# Side-chain swaps in a minibinder for a RimJ/RimL family N-acetyltransferase

The starting design is a 67-residue minibinder that lays two helices and their connecting loop against a RimJ/RimL family protein N-acetyltransferase from Actinomycetes.

Target: MTDQPPDQPTGQPISQPISQPISQPAGPAGVPTERLVLVLWDAATVAAIRSGERRPDWHPDFPREDDLGAAALWHEGDPWGPRSIVSRKQQLVIGSIGFFGPPEPAADGVAEAEVGYGLVAAAHGYGLATEALTALLGRADAAGVRVRASIAPDNAASLRVAAKTGFTVLRGTTEDGELVLVRPLR

Starting binder: MDVDKMSNEEILEFVRENKDDFAGFIRSRVDAVLEDGGEVELDPDEPLDELLDFIREAVKEFVKKQQ

Modelled complex:
């Protein structure tokens, strides 16, 4: 089996990003936005995050603690899985966004997935998390997937992003006291 | 402490500084609001403000019980 890329941008292979510039946004693994590319994690990226081996294209504050948590739950071959948030301007990974697993039926039979997102502190305040989340929510909408998020009550930035992107239903809390917010199907 | 006079930023900082003790409290308060196993729809025009008001009210009760 060869992992040689096709000529199309959407088919760009998951290459070794630590030794070369990130060359895609166009593969099936990349979701472009105006200012960002959301790049699906591969095994090499997750191994680097788990081991603490830094890459030159990481912002100094990446990975955050929640990025480590996402890496611990990562499953190979899940197109819903976590993605690096790559700034086009800085050419740096500035955070992560994605779902903790593929959609599963909720108690009411509606397919539902939990999203997580966050940026390094230096990237806050520019609408970048809202931009990233809006792009992935569009993909969830096209798939008929309801999205939920668990957000610590002291996390003003994440609460603001969730509010701006339609997480308007309070469903409950986690055992750790995070608010479980739901974005109704569109 | 007069929680009604604190800004939203001060409320969230208080929660951050007290997060371990506050986690069980916020869970209990949310459970009480959802008591019939339902969900609560926030004001679609101002969902953040409603969430912040909810958190502020939880902090007020938390502070009273720490007396």
């Amino acid at each position: 089996m060869t992992d040689q890329p096709p000529d199309q941008p959407t088919g760009q292979p998951i290459s070794q990003p630590i030794s070369q510039p990130i060359s895609q946004p166009a593969g099936p693994a990349g979701v472009p936005t105006e200012r960002l590319v959301l790049v699906l994690w591969d095994a090499a990226t997750v191994a680097a995050i788990r081991s603490g081996e830094r890459r030159p294209d990481w912002h100094p504050d990446f990975p955050r603690e929640d990025d480590l948590g996402a890496a611990a739950l990562w499953h190979e071959g899940d197109p819903w899985g976590p993605r690096s948030i790559v700034s086009r301007k800085q050419q740096l990974v500035i955070g992560s966004i994605g779902f903790f697993g593929p959609p599963e039926p909720a108690a009411d039979g509606v397919a539902e997935a939990e999203v997580g997102y966050g940026l390094v502190a230096a990237a806050h305040g520019y609408g970048l998390a809202t931009e990233a989340l809006t792009a992935l929510l569009g993909r969830a909408d096209a798939a008929g997937v309801r999205v939920r998020a668990s957000i610590a009550p002291d996390n003003a930035a994440s609460l603001r992003v969730a509010a701006k992107t339609g997480f308007t239903v309070l469903r409950g809390t986690t055992e750790d006291g995070e608010l479980v917010l739901v974005r109704p199907l569109r | 402490m007069d929680v009604d006079k604190m800004s939203n930023e001060e409320i969230l900082e208080f929660v951050r500084e007290n997060k371990d003790d506050f986690a069980g409290f916020i869970r209990s308060r949310v459970d009480a609001v959802l008591e019939d196993g339902g969900e609560v729809e926030l004001d679609p025009d101002e969902p953040l403000d409603e969430l912040l008001d909810f958190i502020r009210e939880a902090v007020k009760e938390f502070v009273k019980k720490q007396q």

Residues numbered up to 67 belong to the binder, and higher numbers to the target. Helix 1 runs from the target's P153–D154 loop, where R16 forms a salt bridge with D154, past the stretch from R171 to G177. The binder's loop pairs with a target strand through backbone hydrogen bonds, V40 to L170 and L42 to T168. Helix 2 rests against L159, R160, A163, L181 and P153.

All structures and binding effects described here come from calculation, not experiment. Each step is compared with the template, the best design up to that point.

## Step 1: R16->G / I26->A / V30->A / P47->Y

Computed binding goes down sharply. In helix 1, G16 gives up the salt bridge and hydrogen bond to D154, A26 hardly reaches G177, and the unchanged R27 loses its grip. A30 keeps its contacts. Y47 in helix 2 adds packing on A162 and F167 and a hydrogen bond to the F167 backbone, apparently too little to offset those losses.

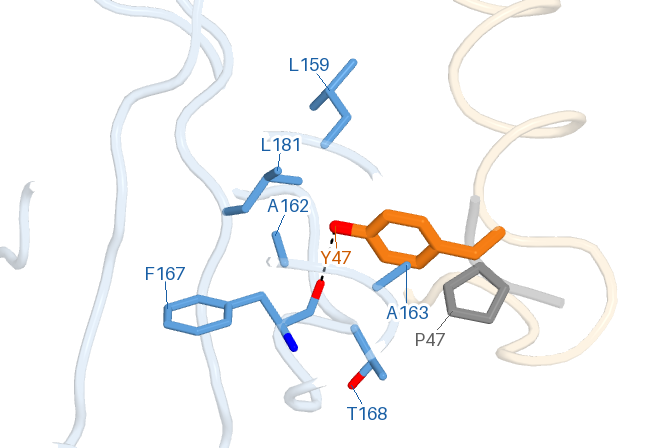
P47->Y near target A162, A163, F167 and T168, with the old side chain gray, the new one orange and target residues blue. In every panel, a dashed line is a polar contact in that particular model; the text goes by what most predictions agree on, which may be fewer bonds.

## Step 2: A23->P / I26->F

The calculation strongly disfavors this pair. No reliable pose emerges, so the fate of the old contacts, A23 on D176 and I26 on G177, is unknown. Proline lacks the backbone NH needed for helical hydrogen bonding and may distort helix 1.

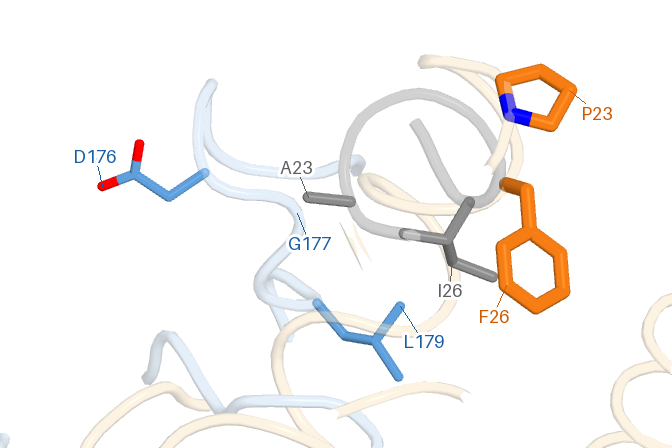
A23->P / I26->F laid onto the earlier design's pose, beside target D176, G177 and L179.

## Step 3: E39->V / L48->F

These swaps are predicted to be tolerated, with essentially no change, and the template stays. V39 in the loop keeps V169 but loses the salt bridge to R171. F48 in helix 2 retains L159 and R160 and also reaches A156. The effects may cancel, or both may be small.

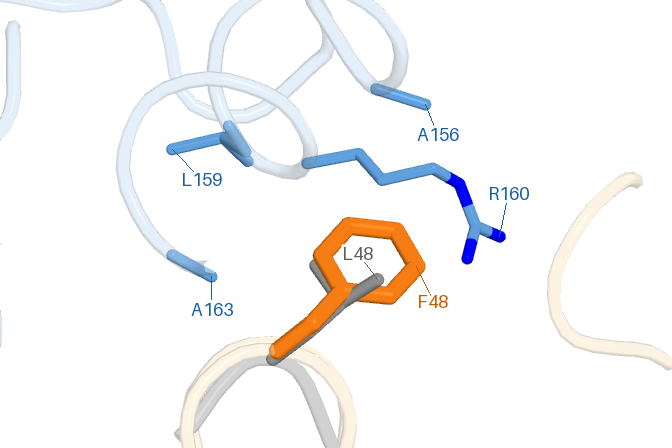
L48->F beside target A156, L159, R160 and A163.

## Step 4: L12->K / G38->W / L42->N / L48->W

This variant underperforms badly in silico, and its placement is uncertain. It removes leucines that pack on D154 and A156 (L12), T168 (L42), and L159 and R160 (L48), and puts a bulky ring in place of a loop glycine. Lost hydrophobic packing and crowding are both plausible causes.

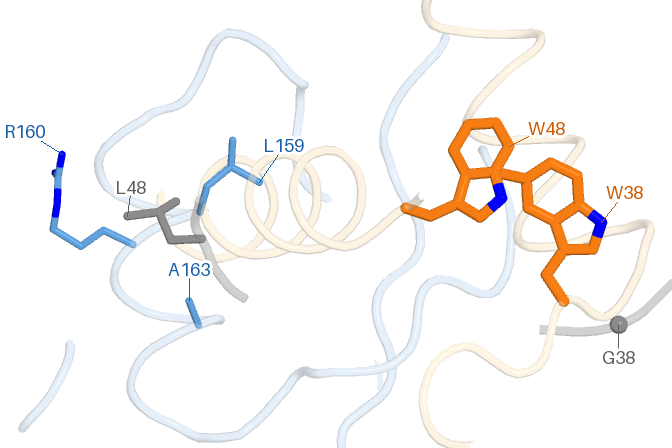
G38->W / L48->W laid onto the earlier design's pose, with target L159, R160 and A163.

## Step 5: V15->M / F22->N / R27->K / E41->S

Computed binding goes down. M15 preserves packing on P153 and D154, and S41 remains peripheral in the loop. N22 loses a light touch on P153, while K27 drops the hydrogen bond to the E175 backbone and only grazes T173. R16 also loses its backbone hydrogen bond, suggesting a looser helix 1.

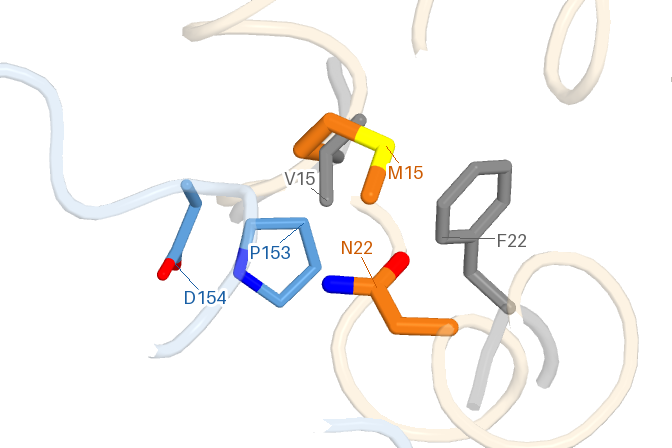
V15->M / F22->N near target P153 and D154.

## Step 6: R27->L / V40->I / L48->Q / L51->I

The set is predicted to be severely damaging, and the binder finds no dependable position. Leucine cannot replace the side-chain hydrogen bond from R27 to E175, and glutamine puts a polar group where L48 meets L159. Either could matter, as could reshaping V40 on the strand or L51 against L181.

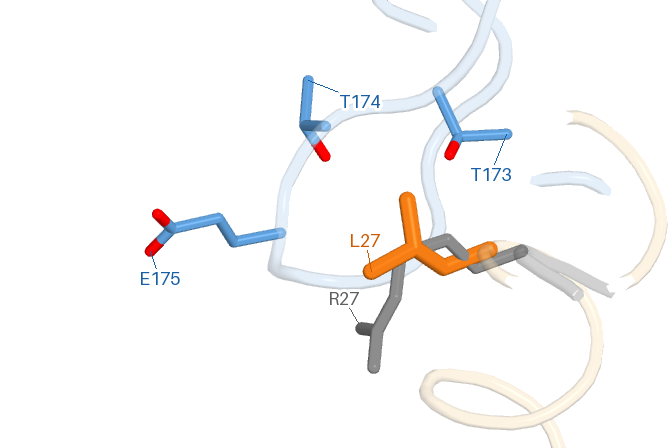
R27->L beside target T173, T174 and E175.

## Step 7: R16->E / I26->P

Computed binding falls steeply. E16 replaces the salt bridge with a like charge near D154 and makes almost no contact. P26 loses G177 and probably disturbs helix 1, where L12 and R27 also shed interactions.

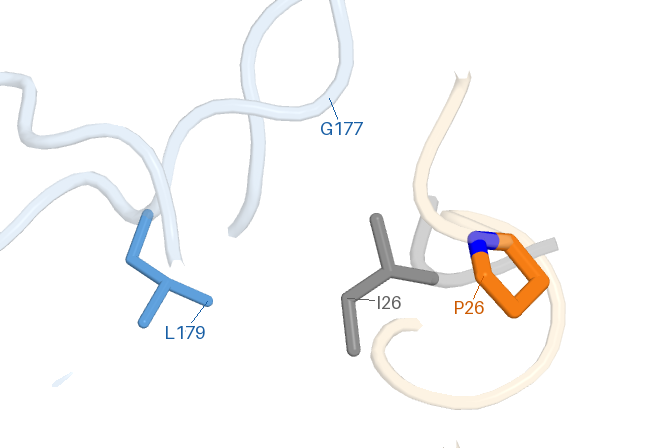
I26->P near target G177 and L179.

## Step 8: R27->L / L34->M / L42->K / P47->M

The calculation heavily disfavors these swaps and yields no trustworthy pose. Position 27 again loses its hydrogen-bonding side chain, and a charge replaces the leucine on T168. The contacts of L34 with R171 and P47 with A163 are also at stake, so no single cause can be identified.

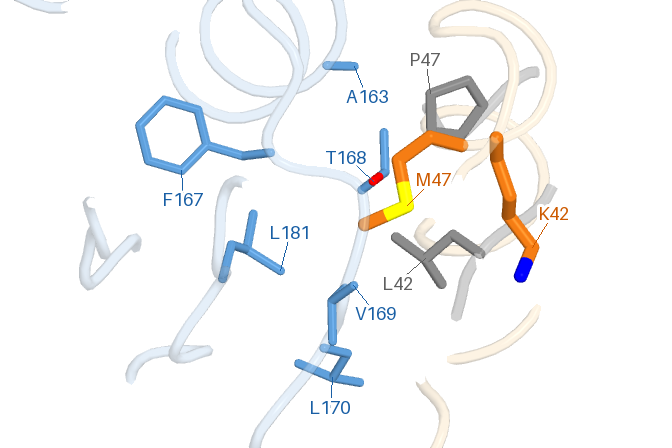
L42->K / P47->M near target A163, F167, T168, V169 and L170.

## Step 9: R27->H / L34->I / G37->A / P47->A

This variant outperforms the template in silico and replaces it, with all four swaps carried forward. Where arginine bonded to the E175 backbone, H27 hydrogen-bonds to T173 and the T174 backbone and packs on T174 and E175. A compact polar ring seems to suit this threonine-rich edge.

I34 keeps R171, and A47 keeps A163 while P44 takes up packing on T168. A37 makes no lasting contact but may steady helix 1. I26 gains P153 and F54 gains L170. The credit belongs to the set as a whole.

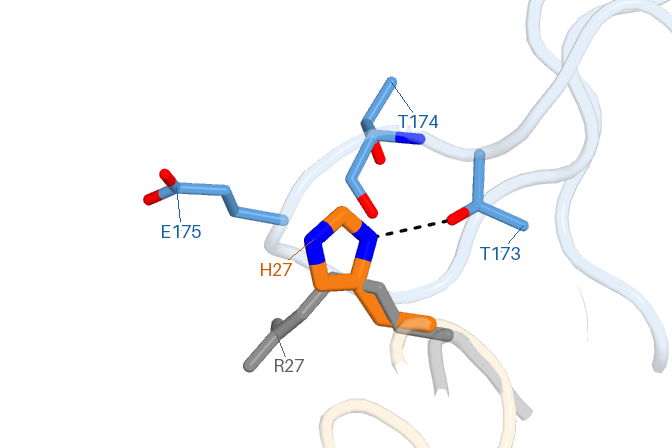
R27->H beside target T173, T174 and E175.

## Step 10: R16->M / F22->N

Against the new template, computed binding drops a long way. M16 still packs on D154 but forms neither the salt bridge nor the hydrogen bond, suggesting that length alone is insufficient. N22 again loses the light contact with P153, and I26 and H27 lose some packing.

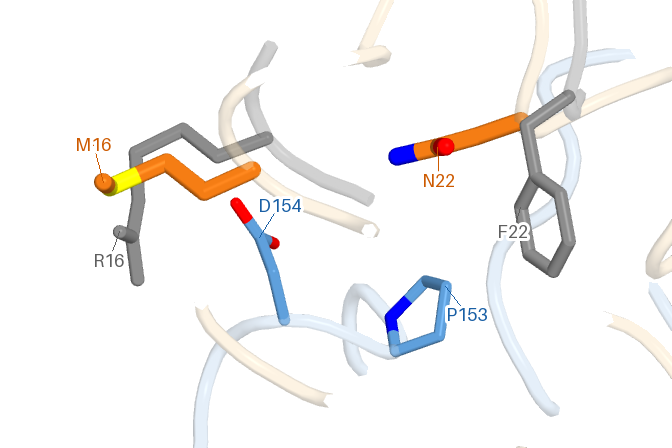
R16->M / F22->N near target P153 and D154.

## Step 11: H27->S / A47->M

The pair is predicted to be damaging. S27 keeps the hydrogen bond to T173 but no longer engages T174 or E175. M47 spreads beyond A163 onto A162, F167, T168 and L181. As with tyrosine in step 1, broader contact here does not rescue a variant with losses in helix 1.

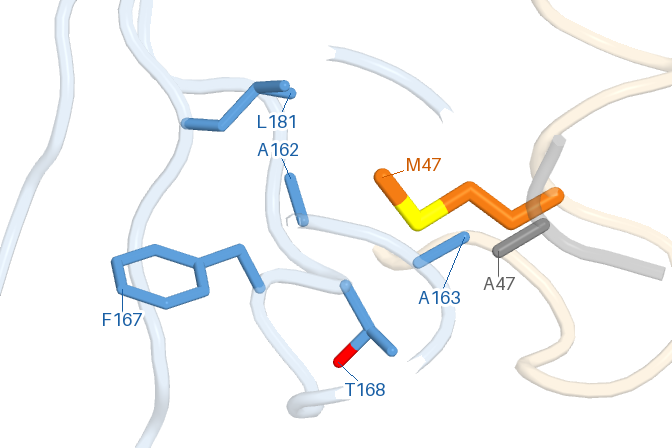
A47->M among target A162, A163, F167, T168 and L181.

## Step 12: L42->M / I55->L

These conservative swaps underperform in silico. M42 preserves the strand pairing and adds V169. In helix 2, L55 keeps P153 but loses the contact I55 makes with L179 in the template, while I26 comes off P153. Poorer packing around P153 and L179 is a possible explanation.

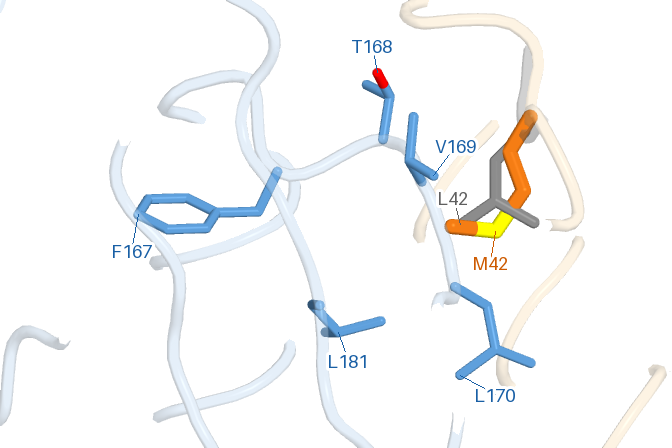
L42->M beside target T168, V169 and L170.

## Step 13: A23->S / H27->D / E39->G / L42->F

The calculation disfavors this combination. S23 only brushes D176, and G39 abandons V169 and R171. D27 retains just the T173 hydrogen bond and brings negative charge near E175 and D176. F42 keeps the pairing and adds packing on L170, as do V30 and V40, seemingly without making up the difference.

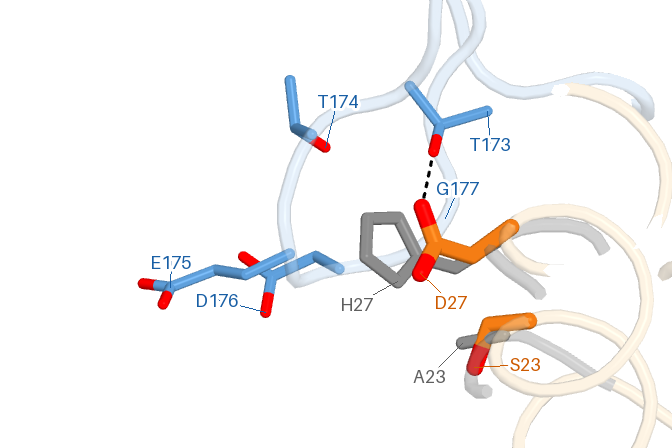
A23->S / H27->D near target T173, E175 and D176.

## Step 14: H27->R / I34->A / A37->G / A47->S

Computed binding goes down markedly. The restored R27 merely skims T173 through E175, without the hydrogen bonds of histidine. A34 loses R171, S47 nearly loses A163, and G37 remains off the target. Thinner contact in both helices probably explains the decline.

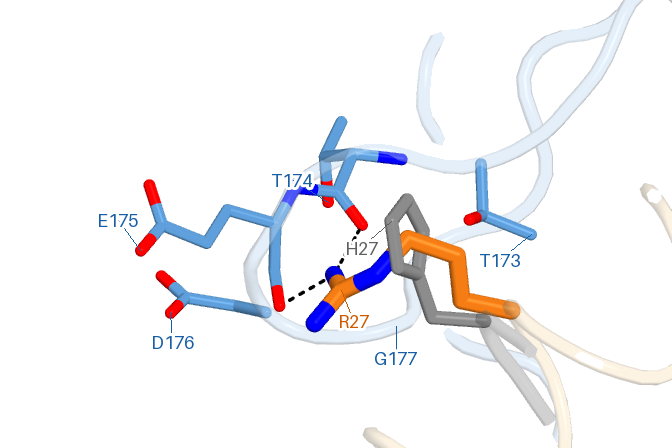
H27->R beside target T173, T174 and E175.

## Step 15: A47->R / L51->F

The pair is predicted to be highly damaging and leaves the binding pose unresolved. Both swaps enlarge helix 2 side chains that face the target, A47 at A163 and L51 at L181. They may crowd this largely nonpolar patch, which also offers little to a charged arginine.

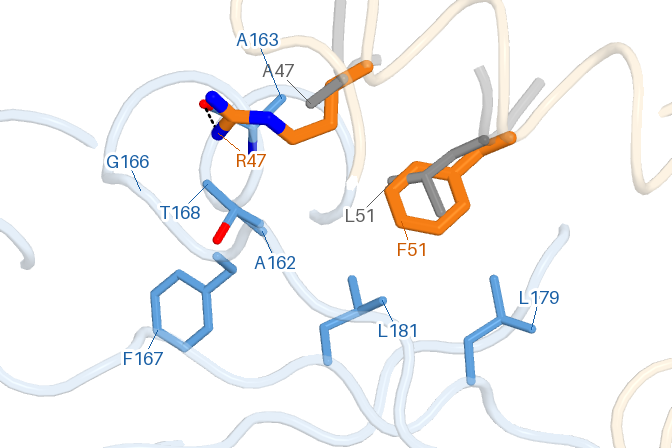
A47->R / L51->F near target A163, T168, L179 and L181.

## Step 16: R16->H / V40->F / E41->T / P44->D

This set underperforms in silico. H16 hydrogen-bonds to and packs on D154, but the salt bridge is gone. In the loop, F40 keeps its backbone bond and adds packing on L170, T41 stays peripheral, and D44 loses most of the proline's contact with T168. The losses at 16 and 44 are the likelier causes.

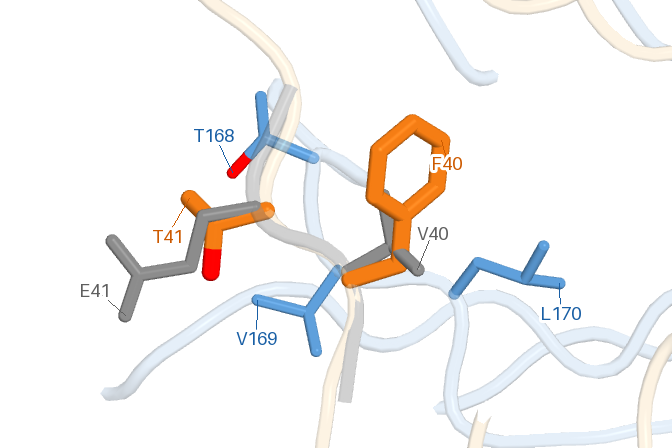
V40->F / E41->T beside target T168, V169 and L170.

## Step 17: L12->I / I26->F

The calculation favors this pair, and both swaps enter the template. F26 keeps P153 and G177 and extends onto T173 and L179, its ring apparently filling the space between them. I12 keeps D154 but loses A156, while A23 comes off D176 and I55 off L179.

F26 is the more plausible source of the gain, although it is not tested alone. Its presence here also points to P23 as the problem in step 2.

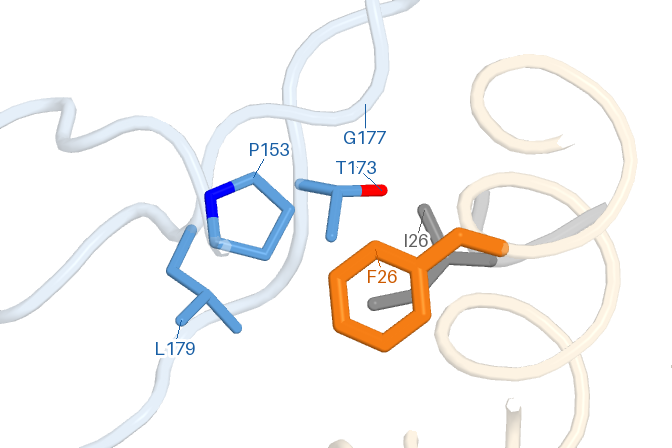
I26->F among target P153, T173, G177 and L179.

## The final design

The step 17 design is the best overall. It carries L12->I / I26->F / R27->H / L34->I / G37->A / P47->A and far outperforms the start in silico, with a confidently predicted interface.

Final binder: MDVDKMSNEEIIEFVRENKDDFAGFFHSRVDAVIEDAGEVELDPDEALDELLDFIREAVKEFVKKQQ

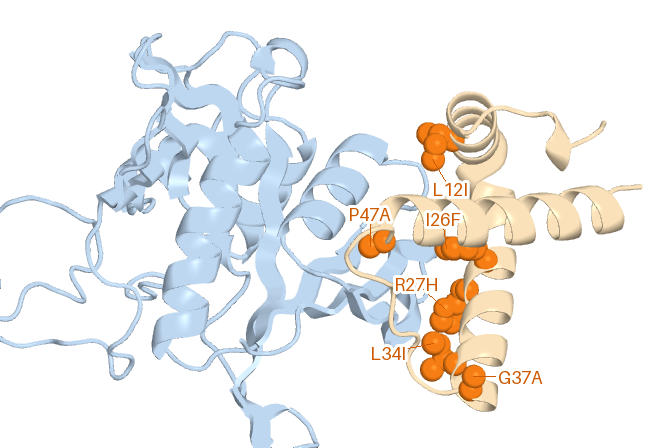
The whole final complex, with the target pale blue, the binder pale orange and side chains that differ from the start as orange spheres.

## What this target wants from a binder

Every step combines swaps, so preferences at individual positions are inferences. In helix 1, the predictions favor positive charge at the target's D154, supplied by R16 and, in the final model, K19. They also favor phenylalanine at 26 against P153 and L179, and histidine at 27 for hydrogen bonds to T173 and T174. Aliphatic side chains at 12, 15, 30 and 34 complete this face.

In the loop, the favored designs keep V40 and L42 paired with the target strand and P44 on T168. The salt bridge from E39 to R171 appears less essential. In helix 2, they use a small alanine at 47 and hydrophobic residues at 48, 51, 54 and 55, with phenylalanine tolerated at 48 alongside V39.

The calculations argue against proline within helix 1, replacing R16, and polar substitutes for F22, L42 or L48. Bulkier residues at 40, 42 and 47 can add contacts, but no variant carrying them improves computed binding.